User: The target is a DUF1311 domain-containing protein from Rhodobacterales, possibly just one domain of it, and the binder is a 63-residue minibinder.

Target sequence: MTQSAMNACAHEAWVKADEDLNDTYAWAMDRANSMSEETAEALRTAQRAWIPYRDAACEAEGILFEGGSIQPLIVYTCLEHLTRQRTEEMRAVYEMN

Starting binder: MTKEELKEEIAEEIDELREAIEESGDTDEAAQKAKIFAKFYHRILPYSESPQEAYELIMKRLQ

Co-folded model of the target and the binder:
């Protein structure tokens, strides 16, 4: 078992979380559009701002490991973490009830 | 609870999840370790002295 194999698995886990968020975003945009064009534009603007935040936040977490072989694990773990949180937040806001 | 008691509780949860995954017949050790790390890293961080400690605490359980 190597750090590199663990890092690759963490990257794949983030890719799956990203796919889930993309599906949720498409669903949320459909709901936002049914409410108004203004609602849909607001969601799109929020998501556009969130992406660079996610990348910067996780880069900052990774730097604490000084560019070693653990650093990619930390970055991908952070990316998955924030992405799954965003999915849950988005679902909560745009779900009926 | 103290920080040490909370870390011990989290360590027990790590062990339980690792055992459950092993019982399921999953043989992909790298995927198992990555999954467990992802589930607990941000959870144990507030009780750790540093991110390095948080990493080591989890990896010790995965040995």
């Amino acid at each position: 078992m190597t750090q590199s194999a663990m890092n690759a698995c963490a990257h794949e886990a983030w890719v799956k979380a990203d796919e889930d968020l993309n599906d949720t975003y498409a669903w949320a945009m459909d709901r936002a559009n049914s409410m108004s064009e203004e609602t849909a534009e607001a969601l799109r603007t929020a998501q556009r701002a969130w992406i660079p935040y996610r990348d910067a936040a996780c880069e900052a977490e990774g730097i604490l490991f000084e560019g070693g072989s653990i650093q990619p694990l930390i970055v991908y773990t952070c990316l998955e973490h924030l992405t799954r949180q965003r999915t849950e937040e988005m679902r909560a806001v745009y779900e009926m009830n | 609870m103290t920080k040490e008691e909370l870390k011990e509780e989290i360590a027990e949860e790590i062990d339980e999840l690792r055992e459950a995954i092993e019982e399921s017949g999953d043989t992909d050790e790298a995927a198992q370790k990555a999954k467990i790390f992802a589930k607990f890293y941000h959870r144990i961080l507030p009780y750790s002295e540093s991110p390095q400690e948080a990493y080591e605490l989890i990896m010790k359980r995965l040995q």

Where do they meet?

Advisor: On a mostly helical surface. The binder's second helix lies against target Met1, Ala5, Met6 and Cys9 and continues across Leu73, Ile74, Thr77, Cys78, His81 and Glu61. Its third helix covers target Leu64, Phe65 and Ile70. All structures and binding outcomes here are computed predictions, with no assay behind them.

User: The first candidate is Leu17→Tyr + Lys33→Val. What happens?

Advisor: Binder Leu17, in the first helix, has no lasting target contact, while Lys33 rests on target Met1 and Met6. The pair is predicted to be harmless but no help, and the starting binder remains the working design. Val33 touches the same methionines, and Tyr17 stays off the target. Small gains and losses of contact elsewhere may cancel out.

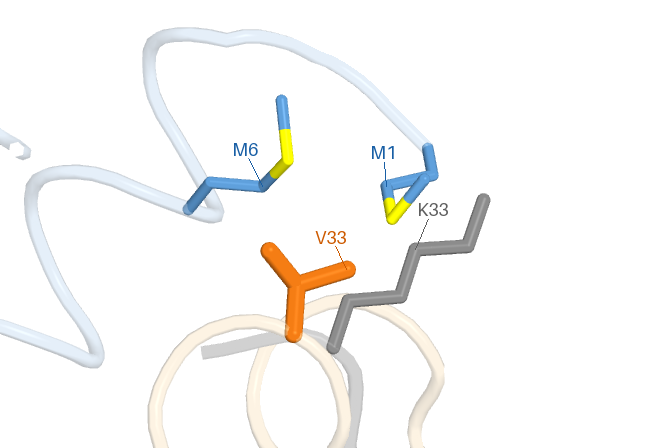
Lys33→Val beside target Met1 and Met6, with the old side chain gray, the new one orange and target residues blue. Here and below, any dashes link polar atoms that lie close in one sampled model; the discussion ignores those that don't recur across predictions.

User: What about Tyr41→Lys + His42→Phe?

Advisor: In the second helix, binder Tyr41 lies on target Ile74 and Thr77. His42 hydrogen-bonds to target Glu61 and touches Thr77, Cys78 and His81. The candidate is expected to reduce affinity sharply, and no reliable bound arrangement emerges. Phenylalanine cannot make that hydrogen bond, and lysine puts charge where a ring lay; either could be responsible.

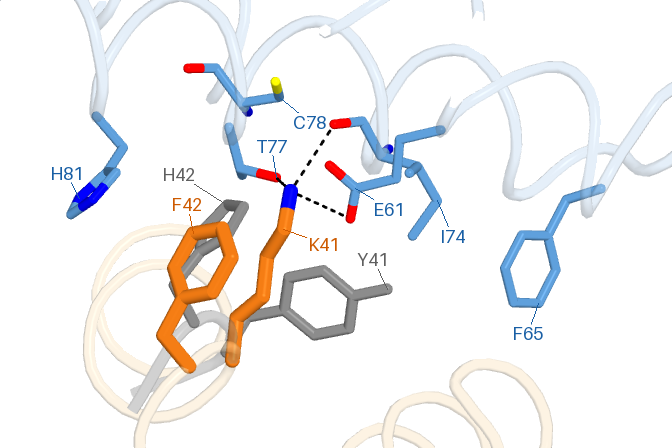
Tyr41→Lys + His42→Phe with target Glu61, Phe65, Ile74, Thr77, Cys78 and His81.

User: And Tyr41→Trp + His42→Ser, at the same two positions around target Thr77?

Advisor: That is a far poorer predicted binder, with no dependable placement on the target. Tryptophan may be too large, or serine too short to reach target Glu61.

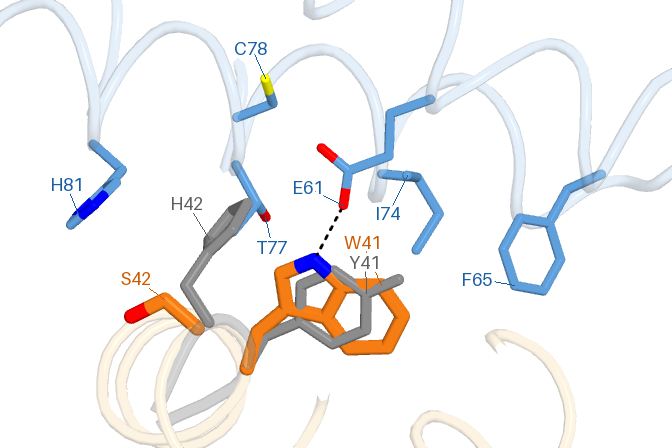
Tyr41→Trp + His42→Ser with target Glu61, Phe65, Ile74, Thr77, Cys78 and His81.

User: How does Lys33→Val + Ala38→Gly fare?

Advisor: Binder Lys33 sits on target Met1 and Met6, and Ala38, further along the helix, grazes target Thr77 and Glu80. This is predicted to improve binding and becomes the working design. Both positions keep their partners. Binder Ala30, Ala34 and His42 add packing on target Met6, Ala10 and Glu61 respectively, while Phe37 leaves target Ile74 and Thr77, and Tyr55 loses a hydrogen bond to target Gln3. Val33 brought no predicted gain alongside Tyr17, so glycine may contribute, perhaps by letting the helix settle closer.

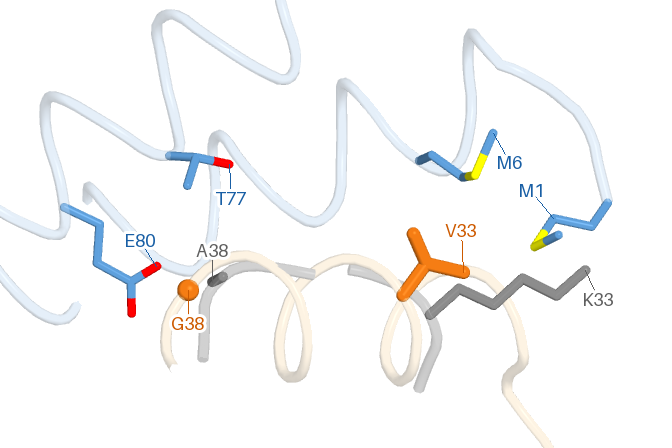
Lys33→Val + Ala38→Gly with target Met1, Met6, Thr77 and Glu80.

User: What does Val33→Lys + Gly38→Ser do?

Advisor: Binder Val33 covers target Met1 and Met6, and Gly38 skims Thr77 and Glu80. The pair is computed to be unfavorable. Lys33 reaches only Met6, Ser38 adds nothing, and the surrounding contacts largely return to the starting pattern, suggesting that the earlier seating suits the target better.

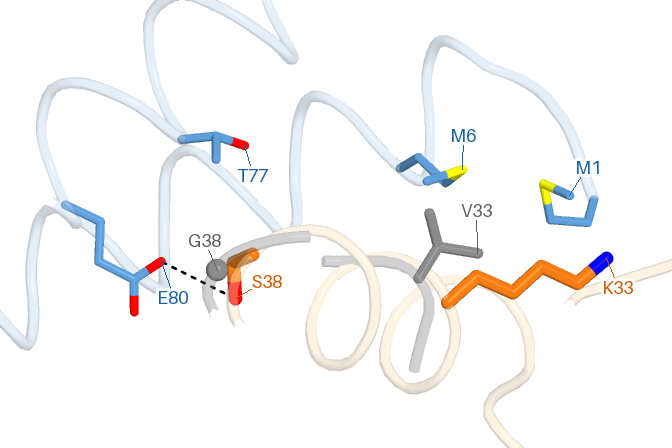
Val33→Lys + Gly38→Ser with target Met1, Met6, Thr77 and Glu80.

User: What comes of Val33→Asn + His42→Met?

Advisor: Binder Val33 meets the target methionines, and His42 bonds to target Glu61. The candidate is predicted to impair binding severely, leaving the binder's position uncertain. Asparagine is polar for a greasy patch, and methionine cannot replace the hydrogen bond, so both are plausible causes.

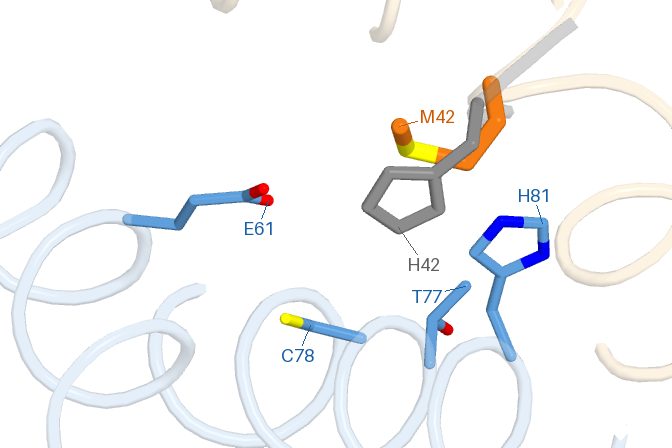
His42→Met with target Glu61, Thr77, Cys78 and His81.

User: And Thr27→Gly + Tyr55→Val?

Advisor: Binder Thr27 is a loop residue with no regular target contact, and Tyr55, in the third helix, lies on target Phe65 and Ile70. The pair is expected to enhance affinity and enters the working design. Val55 keeps both partners, so a compact hydrophobic group seems sufficient. Gly27 stays off the target but might ease the turn; the credit cannot be divided.

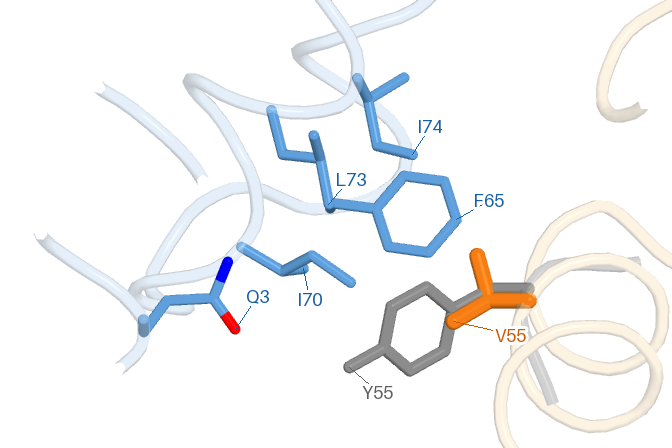
Tyr55→Val with target Gln3, Phe65, Ile70, Leu73 and Ile74.

User: How about Arg18→Ile + Gln52→His?

Advisor: Binder Arg18, in the first helix, makes no consistent target contact. Gln52, in the third, hydrogen-bonds to the backbone of target Leu64 and leans on Phe65. Predicted binding is essentially unchanged, so the working design stands. Ile18 remains clear of the target, and His52 reproduces both interactions, probably because it too can donate a hydrogen bond.

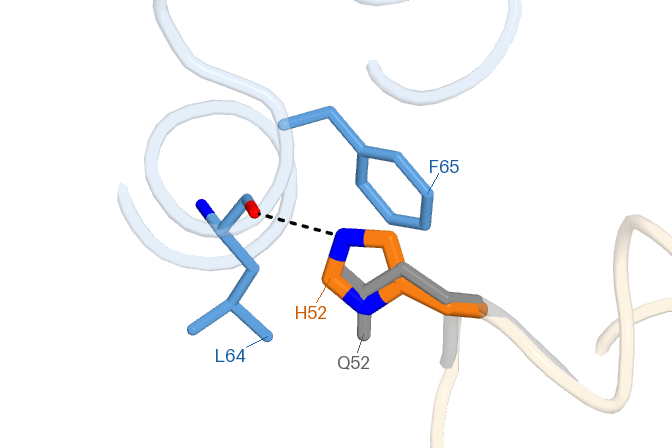
Gln52→His with target Leu64 and Phe65.

User: What happens with Pro51→Ile + Val55→Trp?

Advisor: Binder Pro51, early in the third helix, nestles against target Leu64 and Phe65, and Val55 against Phe65 and Ile70. This is computed to be strongly unfavorable, with no convincing complex. Proline's rigid ring may help start the helix, and tryptophan may crowd the patch, although tyrosine fitted there.

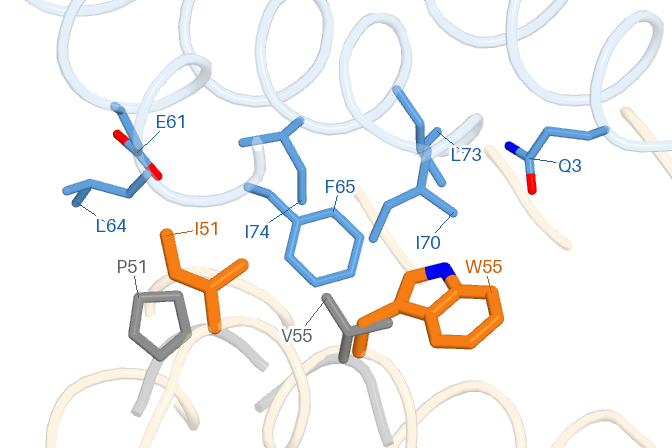
Pro51→Ile + Val55→Trp with target Gln3, Glu61, Leu64, Phe65, Ile70, Leu73 and Ile74.

User: And Ala30→Trp + Pro51→Lys?

Advisor: Binder Ala30, in the second helix, fits against target Ala5 and Met6, and Pro51 against Leu64 and Phe65. The candidate is predicted to be very harmful, and its placement is unresolved. Tryptophan may not fit an alanine's space, while lysine brings charge to a hydrophobic spot.

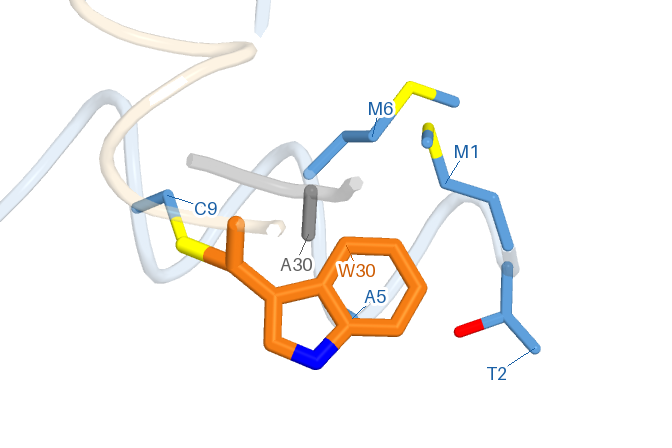
Ala30→Trp with target Met1, Thr2, Ala5, Met6 and Cys9.

User: What is the prediction for Val33→Ser + Pro51→Val?

Advisor: Binder Val33 touches target Met1 and Met6, and Pro51 touches Leu64 and Phe65. A large drop in affinity is expected. Ser33 keeps only Met6, while Val51 retains proline's partners. Binder Ala30, Ala34 and Val55 lose target Met6, Ala10 and Ile70 respectively, despite new contacts from Phe37 and Tyr41. Less hydrophobic cover at 33 or a looser backbone at 51 could explain it.

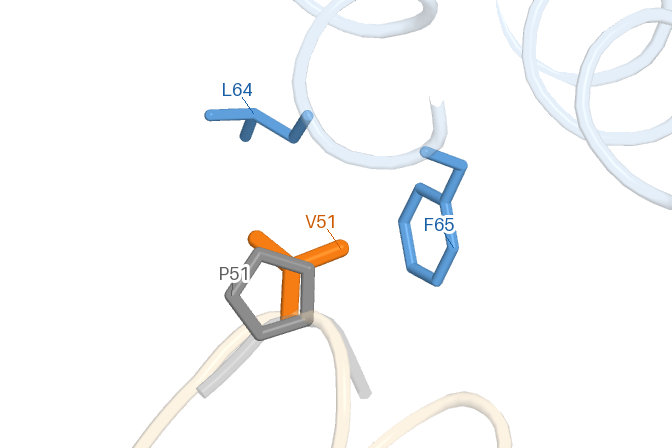
Pro51→Val with target Leu64 and Phe65.

User: What about Phe37→Leu + Pro51→Gln?

Advisor: Binder Phe37, midway along the second helix, rests on target Leu73, and Pro51 on Leu64 and Phe65. This makes a much poorer predicted binder, with no trustworthy docking. Leucine may fill less space than the ring did, but the loss of proline could be enough.

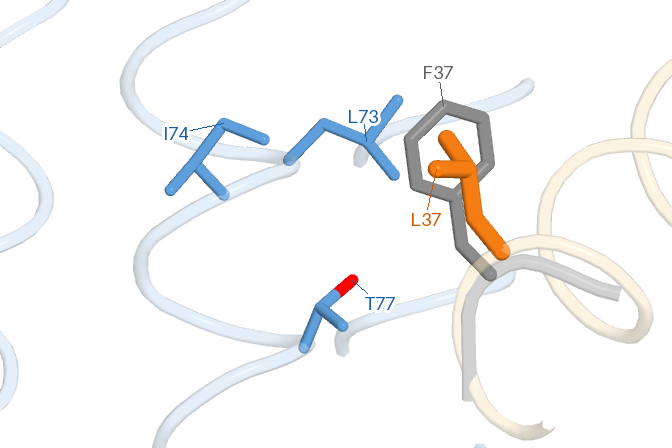
Phe37→Leu with target Leu73, Ile74 and Thr77.

User: And Glu29→Ile + Pro51→Ile?

Advisor: Binder Glu29, early in the second helix, touches target Met1, while Pro51 meets Leu64 and Phe65. The pair is predicted to impair binding greatly, and the complex is poorly defined. Large predicted losses with isoleucine, valine, lysine and glutamine at 51 point to proline's shape, though each came with another change.

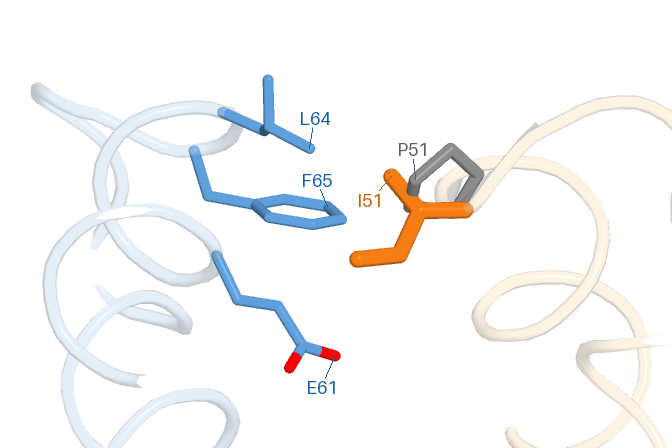
Pro51→Ile with target Glu61, Leu64 and Phe65.

User: How does Val33→Phe + Gln52→Ala turn out?

Advisor: Binder Val33 lies on the target methionines, and Gln52 bonds to the target Leu64 backbone and contacts Phe65. The changes are expected to reduce affinity. Phe33 keeps both methionines and adds target Leu73, and binder Phe37 regains Ile74 and Thr77. Ala52, however, loses the hydrogen bond and only brushes Phe65, which may outweigh the added packing.

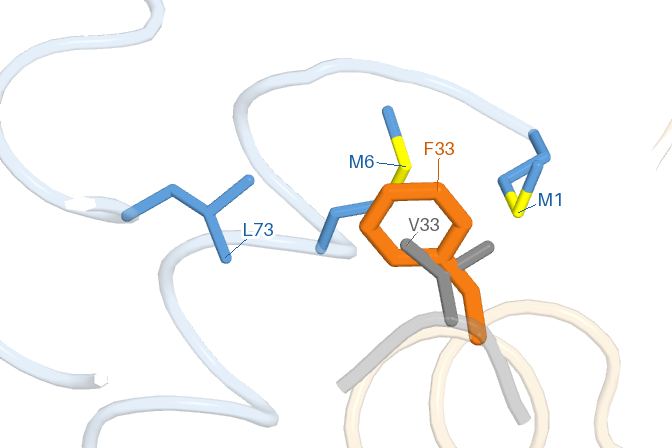
Val33→Phe with target Met1, Met6 and Leu73.

User: What does Lys39→Phe + Tyr41→Leu do?

Advisor: In the second helix, binder Lys39 has no persistent target contact, and Tyr41 spans target Ile74 and Thr77. The candidate is computed to be highly unfavorable. Phe39 stays off the target, Leu41 reaches only Thr77, and binder Val55 slips off target Ile70. Tyrosine's reach probably matters, though Phe39 could also disturb the binder itself.

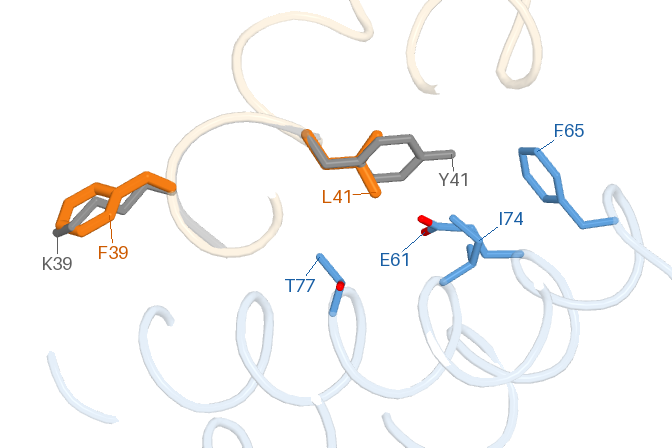
Lys39→Phe + Tyr41→Leu with target Glu61, Phe65, Ile74 and Thr77.

User: And Ala31→Leu + Val55→Thr?

Advisor: Binder Ala31, in the second helix, grazes target Cys9, and Val55 sits on Phe65 and Ile70. This is predicted to be harmful. The contacts stay the same and so offer no explanation. Threonine's hydroxyl may suit the hydrophobic patch poorly, or leucine may crowd its neighbors.

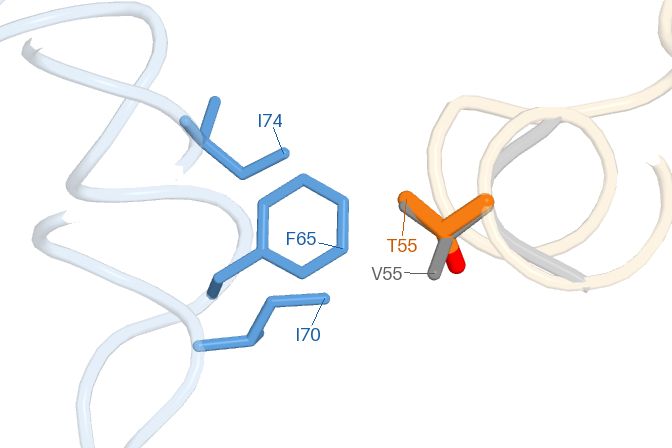
Val55→Thr with target Phe65, Ile70 and Ile74.

User: What about Glu29→Asp + Gln32→Met?

Advisor: Binder Glu29 touches target Met1, and Gln32, a turn further along the helix, has no stable target contact. The pair is predicted to be helpful and joins the working design. Asp29 still touches Met1 and Met32 stays off the target, so the contacts do not reveal why.

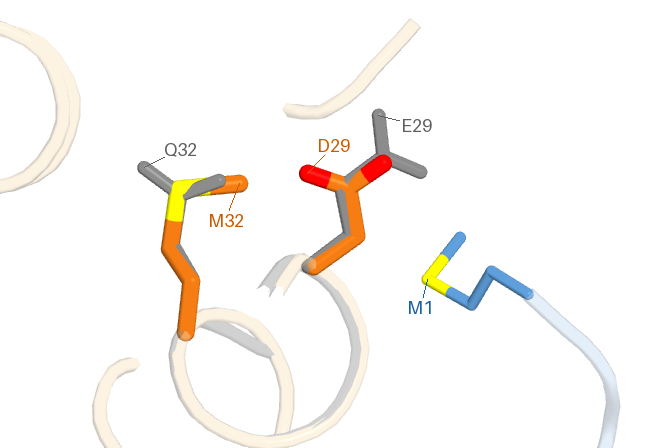
Glu29→Asp + Gln32→Met beside target Met1.

User: Which design is best overall, and what does this target want?

Advisor: The best carries Thr27→Gly + Glu29→Asp + Gln32→Met + Lys33→Val + Ala38→Gly + Tyr55→Val. It is a far better predicted binder than the start, with a confidently modelled interface.

Final binder: MTKEELKEEIAEEIDELREAIEESGDGDDAAMVAKIFGKFYHRILPYSESPQEAVELIMKRLQ

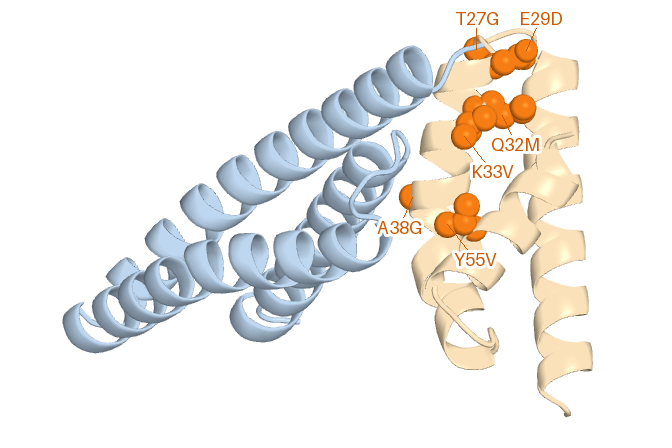
The whole final complex, with the target pale blue, the binder pale orange and side chains that differ from the start as orange spheres.

Along the binder's second helix, the predictions favor small residues at 30, 34 and 38, compact hydrophobic Val33 on target Met1 and Met6, and Phe37 on target Leu73. They favor keeping Tyr41 across target Ile74 and Thr77, and His42 hydrogen-bonded to target Glu61.

In the third helix, they favor Pro51 against target Phe65, a hydrogen-bond donor such as glutamine or histidine at 52 for the target Leu64 backbone, and nonpolar Val55 on target Phe65 and Ile70.

They disfavor replacing binder Tyr41, His42 or Pro51, placing tryptophan at 30 or 55, and putting polar side chains at 33 or 55. Because every change came paired with another, these preferences are inferences, firmest where several candidates agree.